Scientist: The target is the UPF0262 protein Mmar10_1128 from Maricaulis maris: MSQSDDRIVRIDLDGASMGPGDVNADHERRVAIADLLEGNRFRPDGEVDGPYALRLAIEHDRLVFDVRLEDDTPVHGFMFALGPLRRIVKDYFLICESYYEAVRDAPLERIEAIDMARRGVHNEGSTLLRERLVGKIDVDFDTARRLFTLICALHRRAAS

The starting design is a 74-residue minibinder: SMFTEEEMEEKRKRVVKMLKKFRKYDPDAEEMIEAVEKGEVTEEIFDKIVDAERKYGKDPSVLLQLLYVYEDSQ

Folding the sequences together gives this model.
């Protein structure tokens, strides 16, 4: 009982959020989920103790956190505006693609600058997410970072 | 290399930690892990790791560390 139950033990993604058919996005989502579940600090405000299951969805311009117990008993639902977060997600995608392109061909100094910029954009998104959760869900920064990575994976779209 | 052996070993560990997340998906994962642990990263292995990270993770958190490990192996 002294082991913290303040954690997520299962993450369910609403299939409608990203649609079917993107095998690479499916792998990205599975890796991000596994990374988050490896270790996290997640405590929704209130008297209902964990551990928790989290259902994530994107509904129009809202990010939905549907928090449940492991047996799917509902705990709380939280909704957050996506606007500023979407801009950061887009910036992150652009810098990551630049990084993959640069790592084989660019001078080391440029690769180092891209890596620094990537970490900065990721930290910006993680910080914004954590700020949006204040007063609703207590998370540590490593958990916020892993949640932001997962949210990025939910926004990944197949190239047309 | 501009790094001590202790610093280089830390970089290898970070790359291995990332590769372990891909074990269930990439049949070459164990080969990649072994090469990084031994400091014997060839160009072929380097390219496989970059491709695997781009395919499965899409989050290049250790790509610079991998580059340093690769260059140290040359």

How does it sit?

Colleague: Every structure and binding outcome here is predicted from a modeled interface, with nothing measured. The binder's first helix and following loop lie against target H27, V31 and D35. Its third helix faces target Y100 and R104, while the next loop and fourth helix cover the target helices from Y92 to R118.

Scientist: In the loop after the first helix, binder Y25 rests against target H27, R30 and V31. What does Y25Q do?

Colleague: It ranks far worse, and the mutant has no reliable placement on the target. Glutamine may suit this patch poorly, but there are no dependable contacts to confirm that.

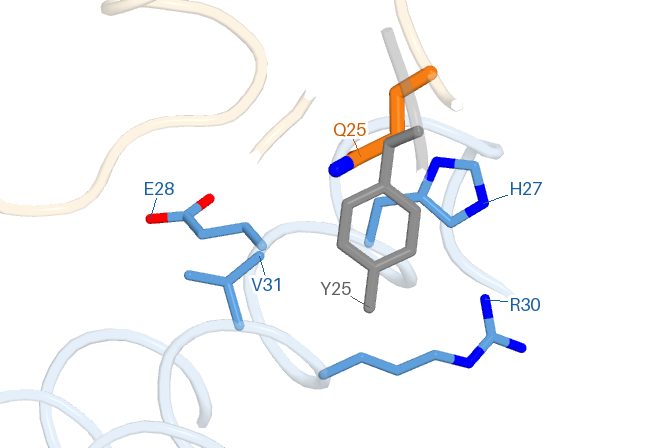
Y25Q beside target H27, R30 and V31, with the old side chain gray, the new one orange and target residues blue. Only one of the repeated predictions is pictured each time, with dashes for its possible hydrogen bonds; the discussion ignores those that don't recur across predictions.

Scientist: And K24E+Y25F+K55R? Besides that tyrosine, it changes binder K24, which has no steady partner, and third-helix K55, which grazes target N24.

Colleague: Predicted binding is slightly stronger, making this the running best. Binder F25 keeps the tyrosine's contacts, E24 brushes target R30, and R55 hydrogen-bonds to target N24. That bond may help, though no single mutation can be credited.

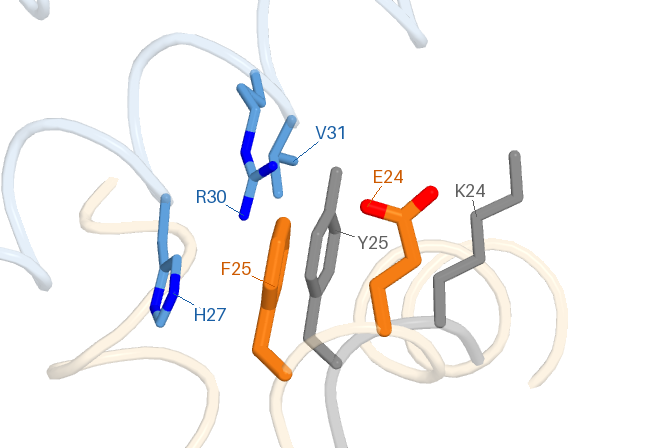
Y25F and K24E near target H27, R30 and V31.

Scientist: Binder D51, in the third helix, forms a salt bridge with target R104. What about D51E?

Colleague: The predicted effect is negative. The glutamate finds no steady partner, although binder E43 now pairs with target R104. The extra carbon probably misplaces the charge.

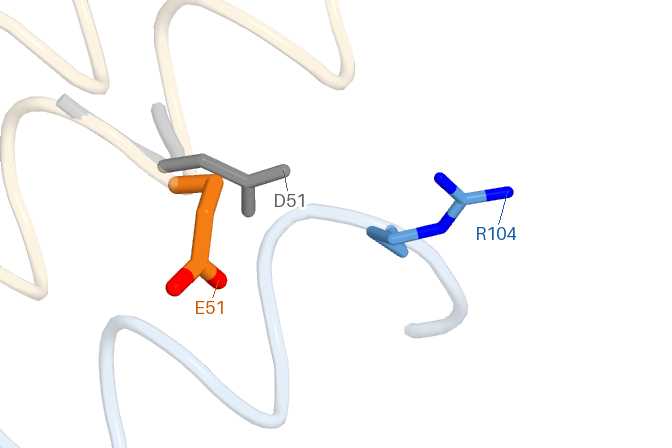
D51E with target R104.

Scientist: Binder E53 and R54 lean on target Y100, R54 also pairs with target E97, and loop residue K58 meets target E28 and R156. How does E53V+R54K+K58M fare?

Colleague: It ranks worse. The new lysine preserves the arginine's contacts, but valine loses a backbone hydrogen bond to target Y100, and methionine only skims target V31 and Y100. Those losses could explain it, though their effects can't be separated.

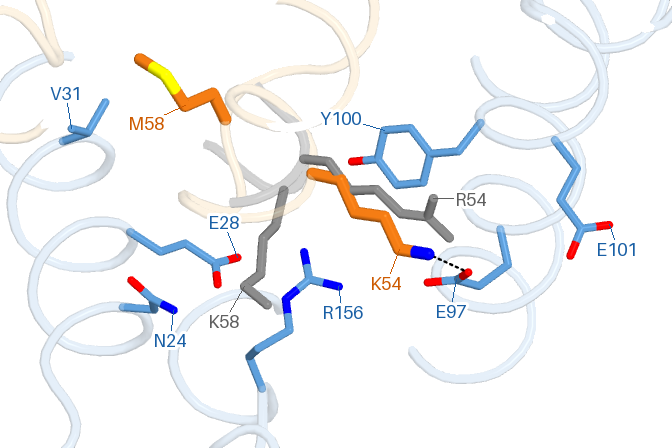
R54K and K58M with target E28, E97, Y100 and R156.

Scientist: Late in the third helix, binder G57 just reaches target E28. What happens with G57S?

Colleague: This mutant is predicted to bind better and becomes the running best. Serine's contact is equally faint, so it doesn't explain the gain. Elsewhere, binder D59 settles against target Y92 and binder L67 against target L108, perhaps reflecting a small shift in seating.

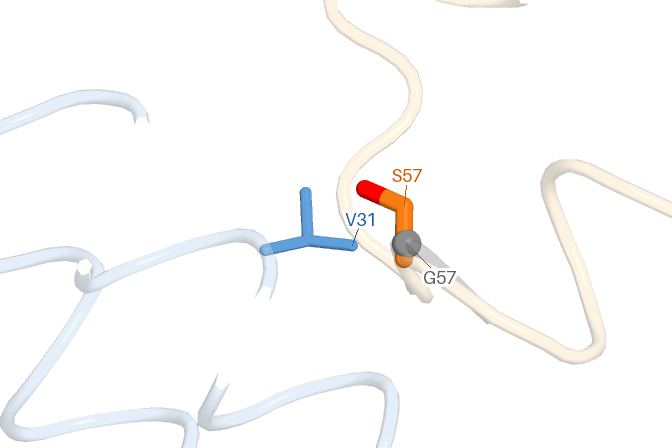
G57S near target V31.

Scientist: Binder E53, R55 and loop residue S61 now lightly touch target Y100, N24 and R118, respectively. What about E53L+R55Q+S61E?

Colleague: It ranks about the same, so the running best stays. Leucine lies against target Y100, glutamine hydrogen-bonds to target N24, and glutamate forms salt bridges with target R145 and R146. Lost backbone hydrogen bonds to target E28 and R156 may offset those gains.

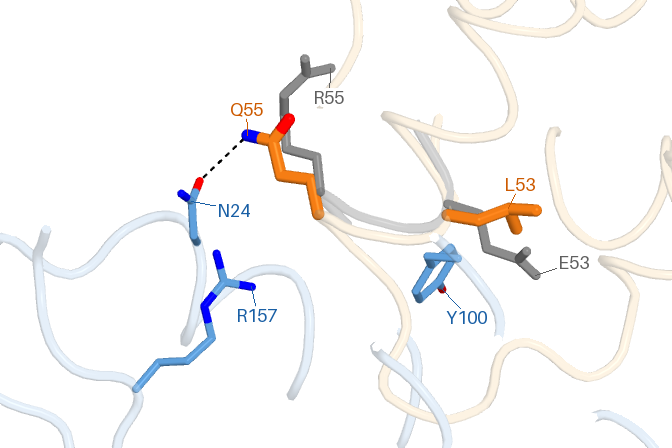
R55Q and E53L with target N24, Y100 and R157.

Scientist: In the loop before the fourth helix, binder P60 nestles among target C96, Y99, Y100 and R118. What does P60W do?

Colleague: Predicted binding is far weaker. Tryptophan keeps target R118 but trades the other partners for Y92, R119, H122 and R145. It is probably too bulky for proline's niche, and its new contacts don't compensate.

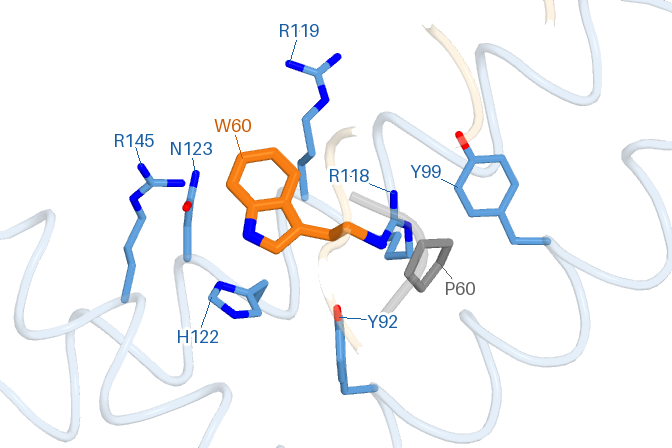
P60W among target Y92, Y99, R118, H122 and R145.

Scientist: And P60M, replacing the same proline?

Colleague: That ranks worse than the running best. Methionine retains target C96, Y99 and Y100 but loses R118. Both replacements suggest that proline's compact ring fits the site and may steady the loop.

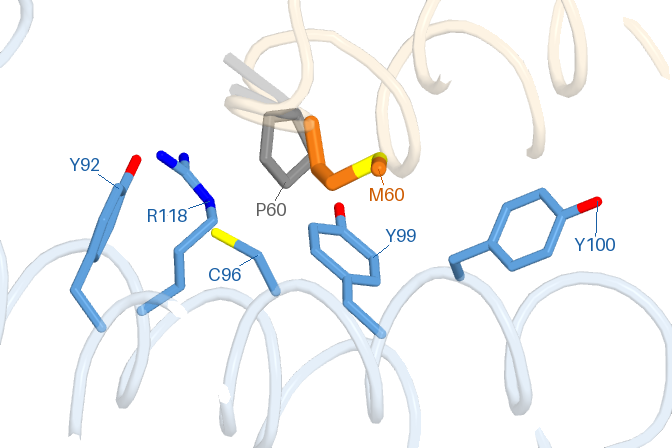
P60M among target C96, Y99, Y100 and R118.

Scientist: First-helix K21 pairs with target D35 and E38. In the binder's fourth helix, L63 sits against target Y99, Y100 and V103, and Y68 meets target L108 and E112. What about K21Y+L63K+Y68N?

Colleague: It is predicted to bind far worse, with no trustworthy bound arrangement. It removes a charge facing acids, puts another against a hydrophobic patch and gives up a contacting ring. Any of these could contribute.

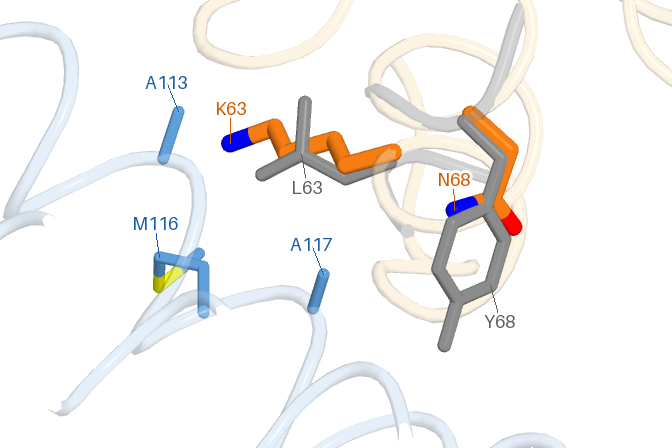
L63K and Y68N near target A113, M116 and A117, with the old binder laid onto the new pose.

Scientist: Binder F25 still covers target H27, R30 and V31. How does F25T compare?

Colleague: Predicted binding is essentially unchanged, and the mutation isn't kept. Threonine holds only target H27, but new contacts elsewhere, including a salt bridge from binder D59 to target R118, may compensate. So losing the ring can't by itself explain the glutamine result.

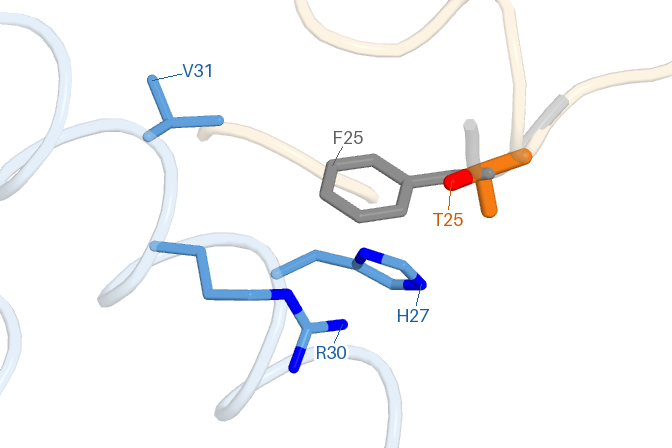
F25T beside target H27, R30 and V31.

Scientist: What about F25Y, returning tyrosine to that same patch?

Colleague: It ranks slightly better and becomes the running best. Tyrosine lies against target H27 and R30, while binder E53 gains a hydrogen bond to target Y100. The added hydroxyl has no evident partner, so the reason is unclear.

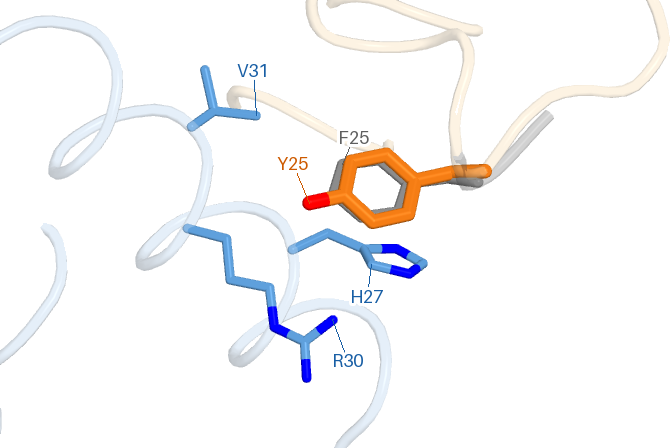
F25Y beside target H27, R30 and V31.

Scientist: Binder K58 now contacts target N24, E28 and R156. What does K58H do?

Colleague: The predicted effect is about neutral, so lysine stays. Histidine hydrogen-bonds to target E28 and R156 and rests against both, apparently doing much the same job.

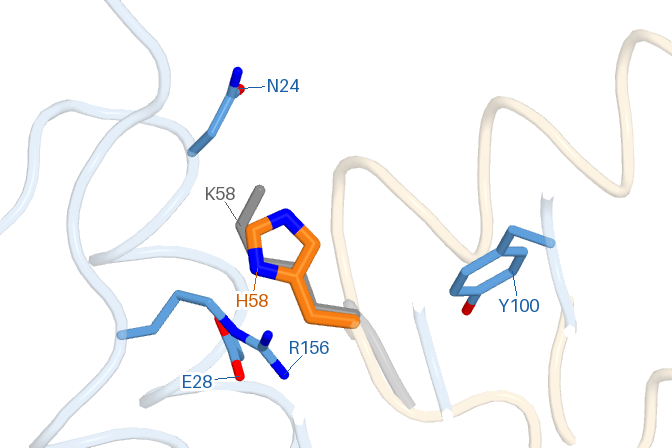
K58H with target N24, E28, Y100 and R156.

Scientist: Binder K21 holds a salt bridge with target D35. What about K21S?

Colleague: The mutant ranks far worse. Serine hydrogen-bonds to target H27 instead, and binder K17 loses its salt bridge with target E38. This suggests that the lysine at 21 anchors the first helix on the acidic patch.

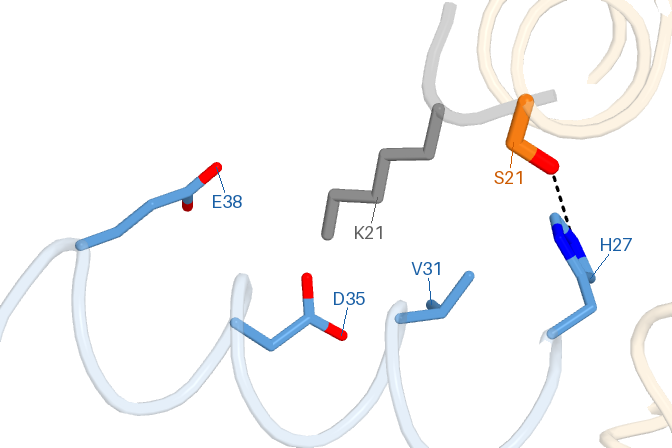
K21S with target H27, V31, D35 and E38.

Scientist: And K58N+D59S+L63V? Binder K58 touches target N24, E28 and R156, binder D59 hydrogen-bonds to target Y92, and binder L63 covers target Y99, Y100 and V103.

Colleague: Predicted binding is weaker. Serine keeps the bond to target Y92, but asparagine retains only target R156, and valine no longer reaches target Y100. The shorter side chains may fill the interface less well, though none is tested alone.

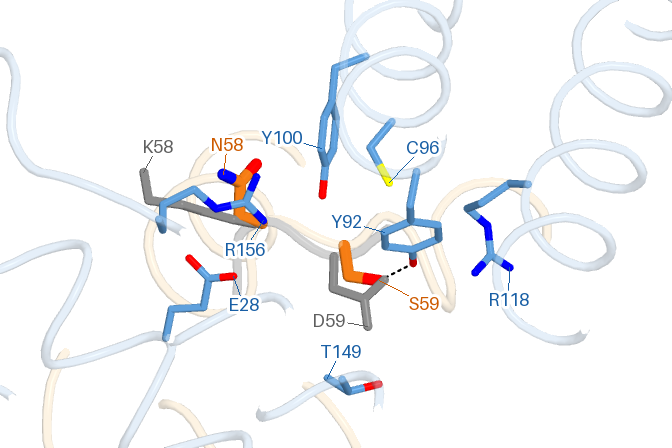
D59S and K58N with target E28, Y92, Y100 and R156.

Scientist: Which design is best overall?

Colleague: The one carrying K24E+K55R+G57S, with tyrosine back at 25. It ranks far better than the start, and its predicted interface is confident: SMFTEEEMEEKRKRVVKMLKKFREYDPDAEEMIEAVEKGEVTEEIFDKIVDAERRYSKDPSVLLQLLYVYEDSQ

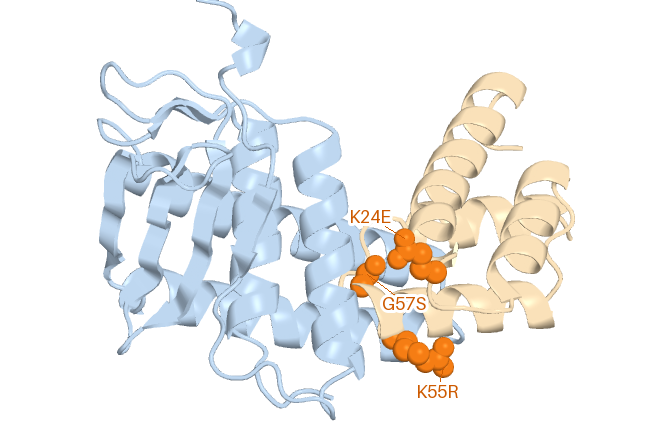
The final complex, with the target pale blue, the binder pale orange and the side chains changed by K24E+K55R+G57S as orange spheres.

Scientist: So what does this target want from a binder?

Colleague: The predictions favor well-placed charges: lysine at binder position 21 for target D35, and aspartate at 51 for target R104. They also favor proline at 60 against target Y99 and Y100, and serine over glycine at 57. Tyrosine leads narrowly at 25, where phenylalanine and threonine are tolerated, and either lysine or histidine serves at 58.

Binder L63, L67 and Y68 cover the target's hydrophobic surface, and binder R54 pairs with target E97, though no single mutation establishes their importance. The predictions argue against serine at 21, glutamine at 25, a longer acid at 51 and bulky side chains at 60.